Substitutions in a minibinder against the GINS protein PSF3

The target is DNA replication complex GINS protein PSF3, from Cantharellales.

Target sequence: MDNDYWSIEGIYAQSQKIDCTFLTDVPNLGHLDGGDEPNIAAQTKMQLPFWLAGPLIINGHADPWVPQPFRLRVQKALNAEPKSVKLSQLVGTGGSWYNFGSQCSDLWSIISPDEPFSHELAEVLQKAFRSRMVELVDQAQNFGTGSGGDAAGNEFREGLESTERELFLLVQKSAQQAKQWAESTEKR

Starting binder, a 66-residue miniprotein: MPSILSKLSPEQLKKFNRYGDELWRLLQKYFSAKAKGDDEEAEKTFKEFYEQIKKIFKFLPKAIAN

Co-folded model of the target and the binder:
């Protein structure tokens, strides 16, 4: 079986950090912030990896802050010009904006079910994906022919986060296989 | 080479967007499987994702020819 599905990004949504404020004293976790404290005092702010933060938040030990990649400024930018937003810069090397956002949407649906944020984020994620996929497919099928090499096209590709980069490669592969099949049929 | 998507009719573009919605659904399923550590479900979902991409490239040449 091919080991290249989602290559590096398969690790990274779980490694993404989320800002939390602790609601209770938490024993034996003070080392998570790099300090020497054995315990975490209530009202301490700390960035936690998402895989740890989730259980702490759900069990009432911490309050999360909306991560910067999903704050209102980013949502408004995506509504205005989805193709121009550099999603890769929001989540860093190897990060998946879509995966991290989906995890945040799920978390907020649990902890704040009466608030619209979870639903609004889910819609922003899907709308951004659909809108950017149009341009992504167009560029991926033309990559290497010179048509996708203008400055605007290069900036779009540089702004692709890890899920989109893997999709780009899969689209290129599929487009090449379709061309080879069509050319083989026409040789008859 | 001209953009293949600029040649689609409104009806064909709507069908293209439905492929996008299905890809999004599969991504959500994949993300959920990875979060659970369910590697078998993740692999199955990735195969479905790749098959959906292949359908796009079987659709696009035919849509242009019409």
């Amino acid at each position: 079986m091919d080991n290249d599905y989602w290559s590096i990004e398969g690790i990274y949504a779980q490694s993404q950090k989320i800002d939390c404020t602790f609601l209770t004293d938490v024993p034996n976790l003070g080392h998570l912030d790099g300090g020497d404290e054995p315990n975490i005092a209530a009202q301490t702010k700390m960035q936690l990896p998402f895989w740890l933060a989730g259980p702490l938040i759900i069990n009432g030990h911490a309050d999360p802050w909306v991560p910067q990649p999903f704050r209102l400024r980013v949502q408004k930018a995506l509504n205005a010009e989805p193709k121009s937003v550099k999603l890769s810069q929001l989540v860093g090397t190897g990060g998946s904006w879509y995966n991290f956002g989906s995890q945040c949407s799920d978390l907020w649906s649990i902890i704040s079910p009466d608030e619209p944020f979870s639903h609004e984020l889910a819609e922003v994620l899907q709308k951004a994906f659909r809108s950017r996929m149009v341009e992504l497919v167009d560029q991926a099928q033309n990559f290497g022919t010179g048509s996708g090499g203008d400055a605007a096209g290069n900036e779009f590709r540089e702004g692709l986060e890890s899920t989109e980069r893997e999709l780009f490669l899969l689209v290129q592969k599929s487009a090449q296989q379709a061309k080879q099949w069509a050319e083989s049929t026409e040789k008859r | 080479m001209p953009s293949i998507l600029s040649k689609l009719s409104p009806e064909q573009l709507k069908k293209f967007n439905r492929y996008g919605d299905e890809l999004w659904r599969l991504l959500q399923k994949y993300f959920s499987a990875k979060a659970k550590g369910d590697d078998e479900e993740a692999e199955k979902t990735f195969k479905e994702f790749y098959e959906q991409i292949k359908k796009i490239f079987k659709f696009l040449p035919k849509a242009i020819a019409n």

Nothing here has been measured in a laboratory; every structure and every outcome is a computed prediction.

The first step is I4Q, in the binder's first helix, where Ile4 lies against the target's Gln141. The variant is predicted to bind more weakly. Gln4 makes a backbone hydrogen bond to the target's Asp138, and the binder's Asn17 settles against the target's Arg130, but the contact with Gln141 is gone. These gains apparently do not repay the loss of a branched, nonpolar side chain.

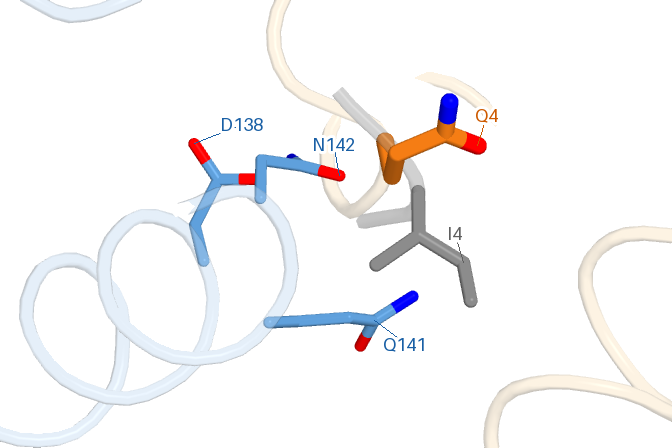
I4Q beside the target's Asp138, Gln141 and Asn142, with the old side chain in gray, the new one in orange and target residues in blue. These views use one predicted model apiece and draw its polar contacts as dashes; the text follows the consensus of the predictions, so the two can differ.

I4P replaces the same isoleucine, and its contact with the target's Gln141, with proline. Predicted affinity decreases sharply, and the binder can no longer be placed reliably. Proline lacks an amide hydrogen and restricts the backbone, so it may disturb the short helix as well as giving up the packing.

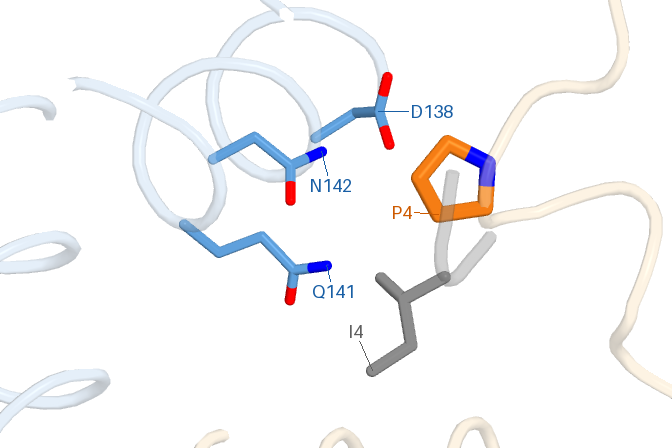
I4P laid onto the earlier design's pose, near the target's Asp138, Gln141 and Asn142.

F16I alters the binder's second helix, where Phe16 rests on the target's Met133, Val134 and Val137. This design ranks worse, and its pose is uncertain. Isoleucine is also hydrophobic, but it is shorter and branches next to the backbone, and it probably covers this nonpolar patch less well than a ring.

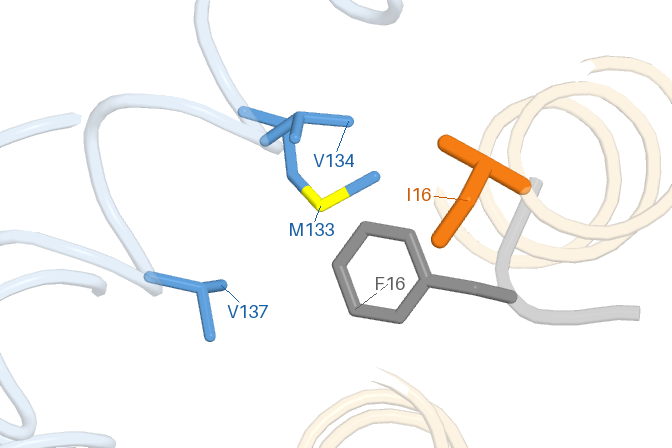
F16I with the target's Met133, Val134 and Val137.

The next step, N17H+L27K, stays in the second helix. Asn17 only grazes the target's Arg130 and Val134, whereas Leu27 sits against its Phe129 and Thr163. The pair is predicted to bind much more weakly, with no dependable pose. A lysine charge against a phenylalanine in the interface is the likelier cause, though neither substitution is tried alone.

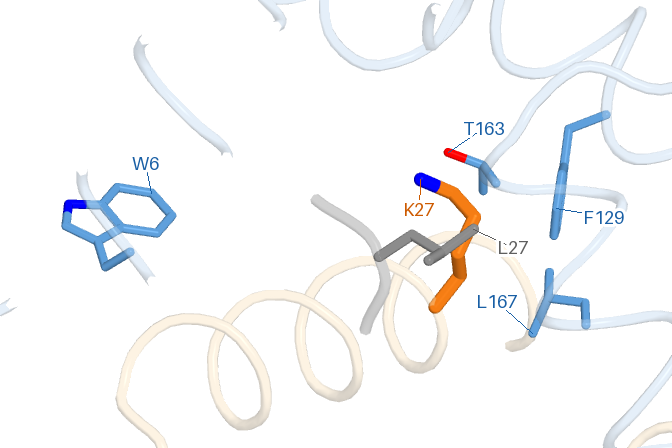
L27K among the target's Trp6, Phe129, Thr163 and Leu167.

E43L+L60E swaps acidic and nonpolar character at two sites in the binder's third helix. Glu43 has no lasting contact with the target, and Leu60 brushes the target's Val137 and Gln141. Predicted affinity decreases, and the arrangement of the complex becomes doubtful. A carboxylate may be unwelcome beside Val137, but such light contacts explain little.

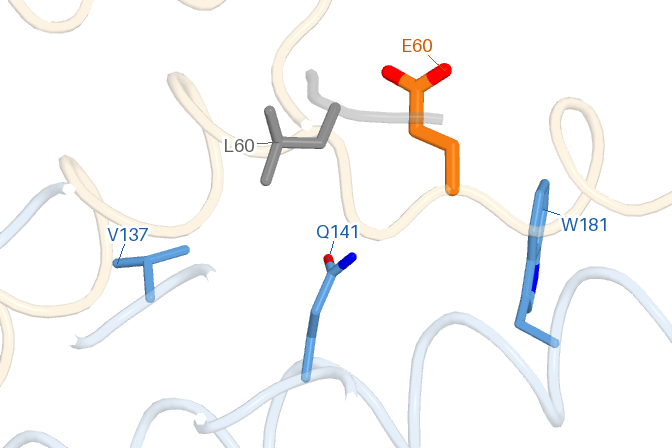
L60E laid onto the earlier design's pose, near the target's Val137, Gln141 and Trp181.

In L23M, the residue replaced is a second-helix leucine that leans on the target's Phe129. Although the exchange is conservative, the variant ranks worse and has no trustworthy pose. The compact, branched end of leucine may suit the ring better than a flexible, unbranched chain.

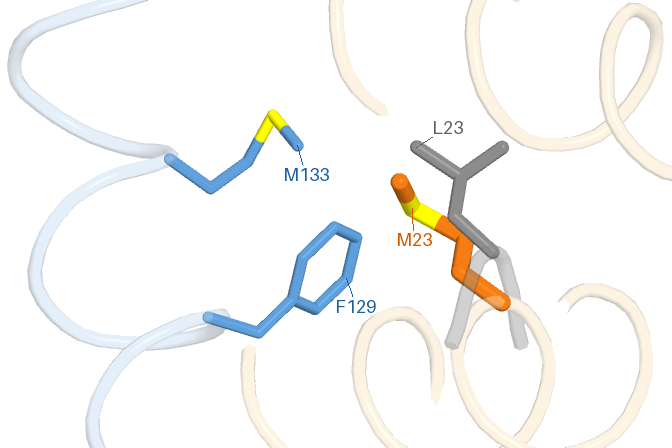
L23M with the target's Phe129 and Met133.

A35N+K54Q changes two lightly engaged binder residues: Ala35 in the second helix, just within reach of the target's Gln103, and Lys54 in the third, skimming its Ser174. The design is predicted to bind much more tightly, and it becomes the best design so far. Asn35 hydrogen-bonds to the target's Asn99 and lies against Gln103. Gln54 stays only loosely in touch with the target's Ser174 and Gln177, while the binder's Tyr50 gains a hydrogen bond to Gln177. Neutral amides seem well matched to these polar edges, but the gain cannot be divided between the two substitutions.

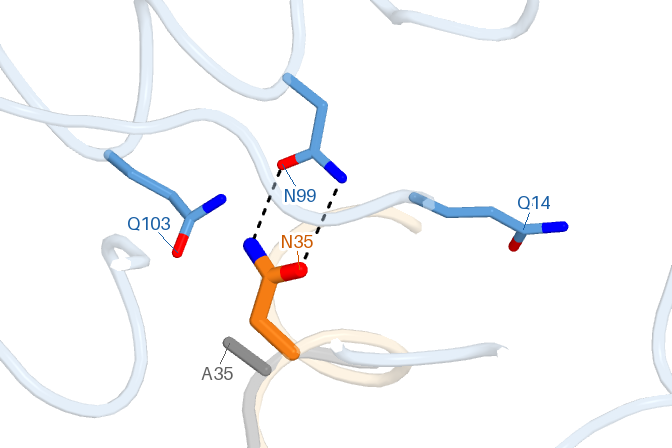
A35N with the target's Gln14, Asn99 and Gln103.

With both carried forward, P2N replaces a proline in the binder's N-terminal loop that makes no persistent contact with the target. The result ranks worse. Asn2 is equally detached; elsewhere, the binder's Leu23 picks up the target's Met133 and its Asn35 loses the packing on Gln103. The contacts offer no clear cause.

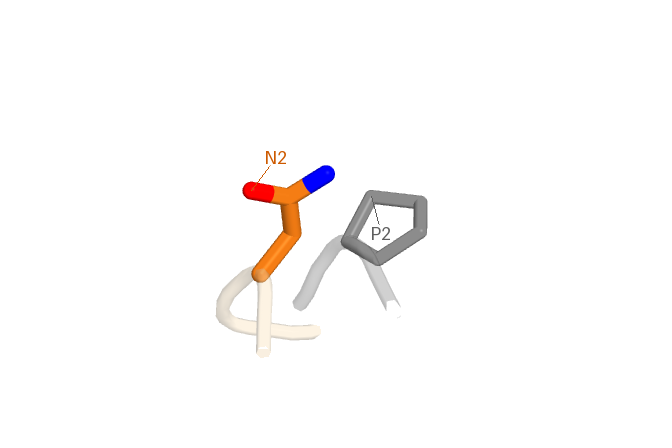
P2N, with the old binder laid onto the new pose and no target residue close enough to draw.

L5F+L23Y+W24K+F57V reaches into all three binder helices. On the target, Leu5 touches Val134 and Leu23 touches Phe129; Trp24 spreads over Tyr98, Leu125, Gln126 and Phe129; and Phe57 covers Gln141, Val171, Ser174 and Ala175. A large decrease in predicted affinity follows, and no convincing pose remains. Trading a broad indole for a charged chain and shrinking residue 57 could each be costly, but their effects cannot be separated from the others.

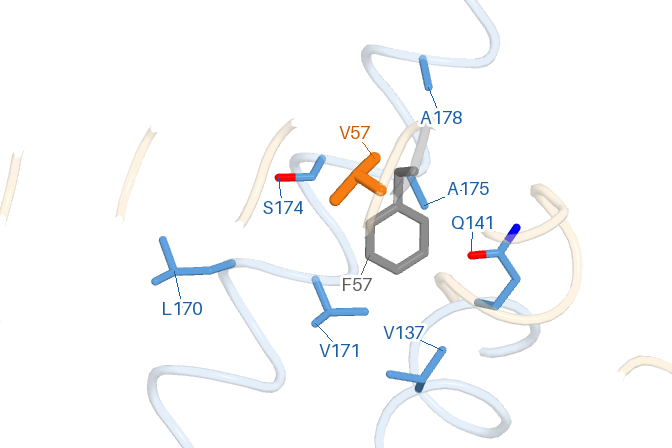
F57V laid onto the earlier design's pose, with target residues including Val137, Gln141, Val171, Ser174 and Ala175.

F31R concerns a second-helix ring that nestles against the target's Tyr98, Asn99 and Thr163. The variant is predicted to bind far more weakly, and its position on the target is unresolved. Arginine probably cannot reproduce the aromatic packing, and it brings a charge to a site lined by uncharged residues.

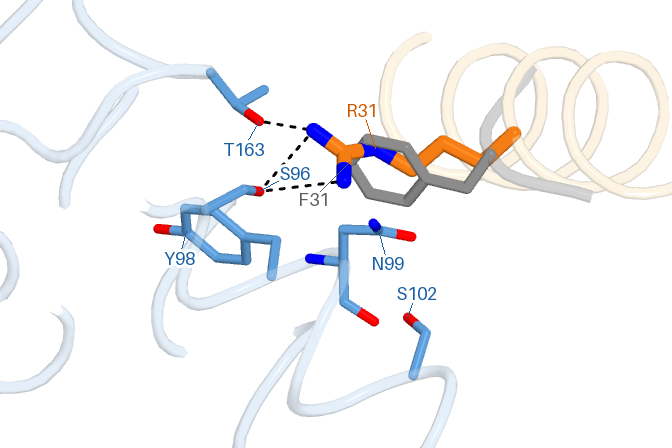
F31R with the target's Ser96, Tyr98, Asn99, Ser102 and Thr163.

N17Y returns to the binder's Asn17, which now makes only glancing contact with the target's Arg130. Predicted affinity increases, and the substitution is kept. Tyr17 lies against both Arg130 and Val134 of the target. Its ring probably spans a gap that asparagine leaves open, offering a flat face to the long arginine side chain and nonpolar surface to the valine.

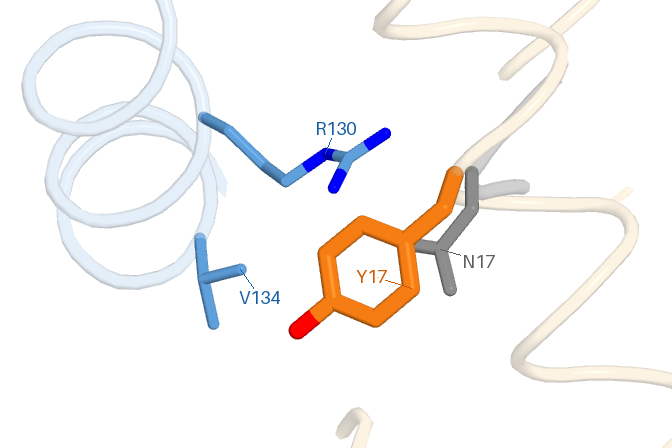
N17Y with the target's Arg130 and Val134.

F57M replaces the third-helix phenylalanine that covers the target's Gln141, Val171, Ser174 and Ala175. This design ranks better and takes over as the best design so far. Met57 retains those partners and also reaches the target's Val137. A long, flexible, nonpolar chain seems to follow the space between the target's helices more closely than a rigid ring.

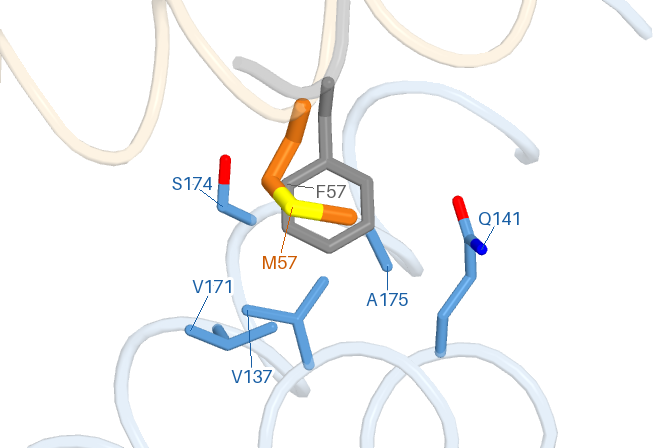
F57M with the target's Val137, Gln141, Val171, Ser174 and Ala175.

L27F+Q28M+M57R+L60F alters that methionine together with three other binder residues. Leu27 rests on the target's Phe129 and Thr163, Gln28 hydrogen-bonds to its Ser102, and Leu60 grazes its Val137 and Gln141. The combination ranks far worse and cannot be positioned with confidence. An arginine among the valines that surround Met57 is a plausible cause, as is crowding at position 27, but neither is isolated.

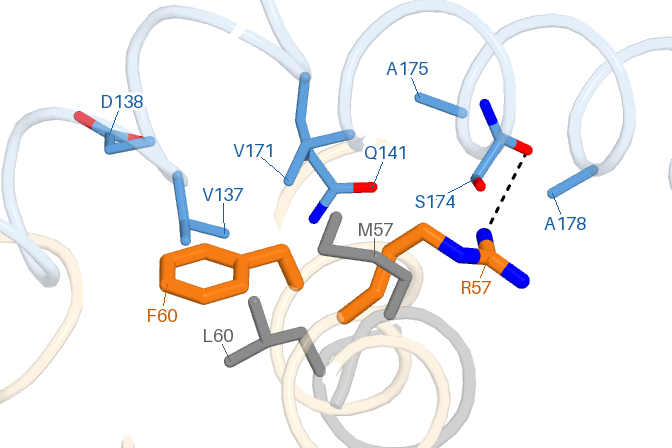
M57R and L60F with target residues including Val137, Gln141, Val171, Ser174 and Ala175.

W24Y+F31T makes two aromatic residues of the second helix smaller. Both touch the target's Tyr98, with Trp24 extending to Leu125, Gln126 and Phe129, and Phe31 to Asn99 and Thr163. Predicted affinity decreases steeply, leaving no reliable pose. The pair probably leaves the surface around Tyr98 poorly covered, though it does not show whether tyrosine alone would serve at position 24.

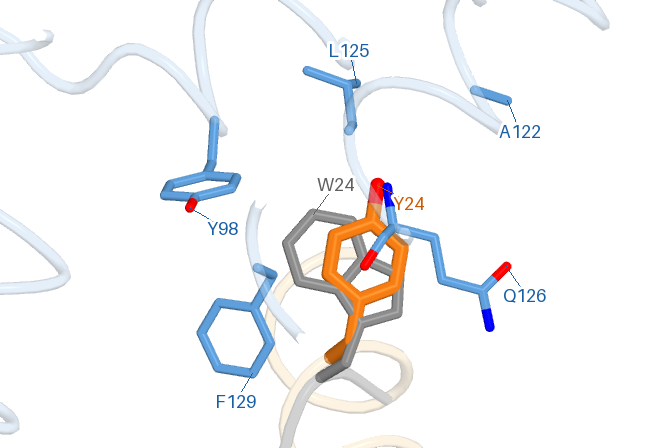
W24Y with the target's Tyr98, Ala122, Leu125, Gln126 and Phe129.

Q28L puts a nonpolar side chain in place of the binder's Gln28, which hydrogen-bonds to the target's Ser102. Predicted affinity is essentially unchanged, and Gln28 stays. Leu28 only brushes Ser102, so the hydrogen bond appears to be worth little, perhaps because water can satisfy the same groups.

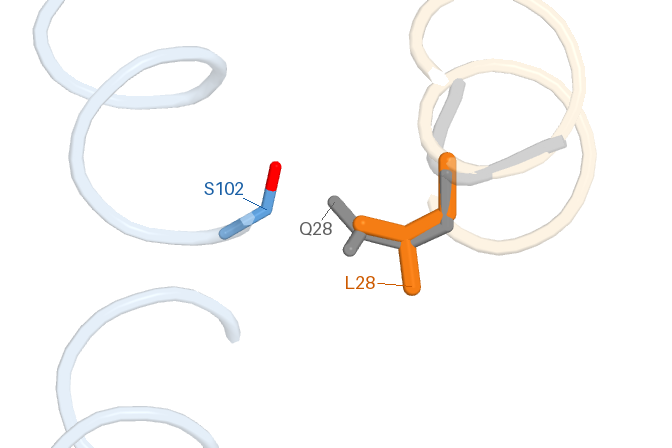
Q28L beside the target's Ser102.

K62I falls late in the binder's third helix, where Lys62 has no regular partner on the target. The variant ranks about the same and is not adopted. Ile62 also stays clear of the target, which probably explains why losing the charge matters so little.

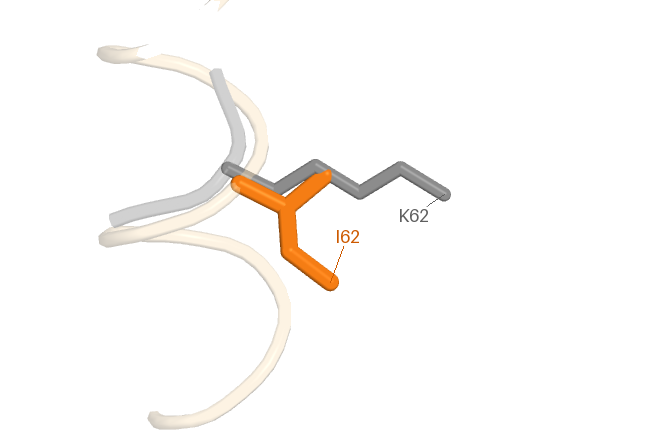
K62I, with no target residue close enough to draw.

G20P+Q28F changes the second helix at Gly20, which lightly touches the target's Phe129 and Met133, and at Gln28, the partner of its Ser102. The pair is predicted to bind more weakly. Pro20 meets the target's Arg130 and Phe28 lies on Ser102, but other contacts shift. The binder's Phe16 moves from Met133 to Val134 and its Leu23 gains Met133, while its Tyr17 loses Arg130 and its Phe49 loses Leu170. A proline in mid-helix may distort the backbone, although the phenylalanine could also contribute.

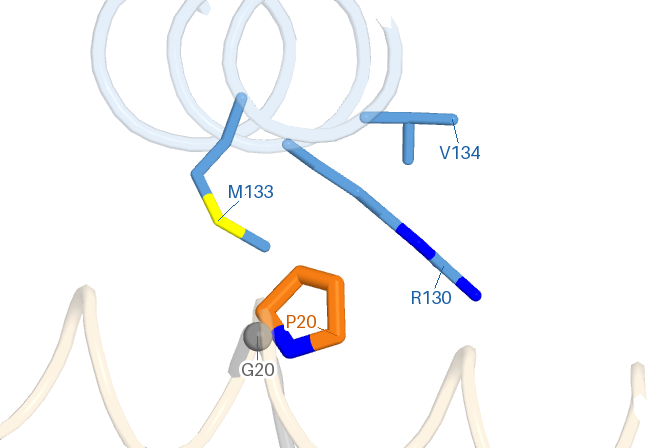
G20P with the target's Arg130, Met133 and Val134.

S3P+Q12D+F16Y+G20L covers the binder's first two helices. In the best design so far, Ser3 skims the target's Asp138, Gln12 has no stable contact, Phe16 rests on the target's Met133, and Gly20 lightly touches its Phe129 and Met133. The design is predicted to bind more tightly, and all four substitutions are kept. Leu20 packs against the target's Arg130, and the binder's Pro2 now meets Val134. Pro3 still only skims Asp138, Asp12 stays out of contact, and Tyr16 sits loosely over Met133, Val134 and Val137. The binder also gives up a backbone hydrogen bond from Ile4 to Asp138, the packing of Tyr17 on Val134, and that of Phe49 on Leu170. Leucine may fill space left by glycine while steadying the helix, but no single substitution can be given the credit.

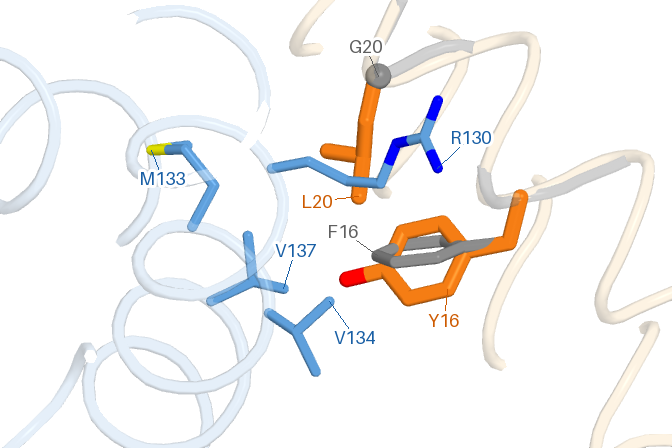
F16Y and G20L with the target's Arg130, Met133, Val134 and Val137.

This design, S3P+Q12D+F16Y+N17Y+G20L+A35N+K54Q+F57M, is the best overall. It ranks far better than the starting binder, and its interface is predicted with confidence.

Final binder: MPPILSKLSPEDLKKYYRYLDELWRLLQKYFSAKNKGDDEEAEKTFKEFYEQIQKIMKFLPKAIAN

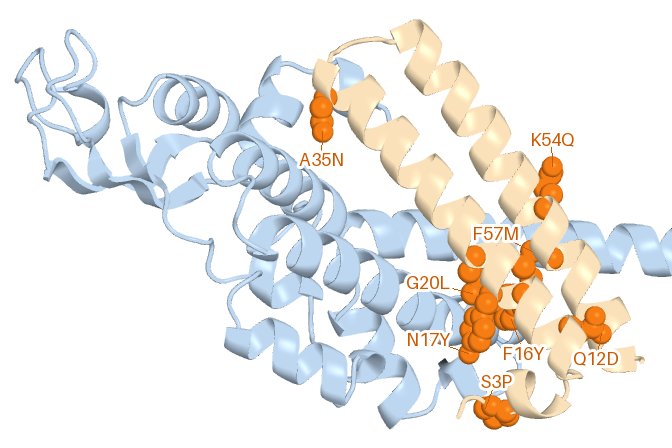
The whole final complex, with the target in pale blue, the binder in pale orange and side chains that differ from the start as orange spheres.

The predictions favor a binder whose second helix lays nonpolar side chains across the target's Tyr98, Phe129 and Thr163: leucines at 23 and 27 and large aromatics at 24 and 31. Around the target's Arg130 they favor tyrosine at 17, beside the salt bridge from the binder's Asp21, with Leu20 supported only as part of a combination. In the third helix, methionine at 57 is preferred to phenylalanine near the target's Val137 and Val171. The binder's Phe46, Phe49, Tyr50 and Ile53 cover the target's Leu167, Leu170 and Val171, though none was varied. At the polar margins, Asn35 and Gln54 are favored as a pair, accompanied by hydrogen bonds from Asn35 to the target's Asn99 and from Tyr50 to its Gln177.

The predictions also favor keeping the binder's Pro2, Ile4 and a ring at 16, whereas position 28 tolerates leucine and position 62 isoleucine. They argue against a charge at 31 and proline at 4. Less directly, because these came in combinations, they argue against charges at 24, 27 and 57, proline at 20, and shrinking both aromatics that meet the target's Tyr98.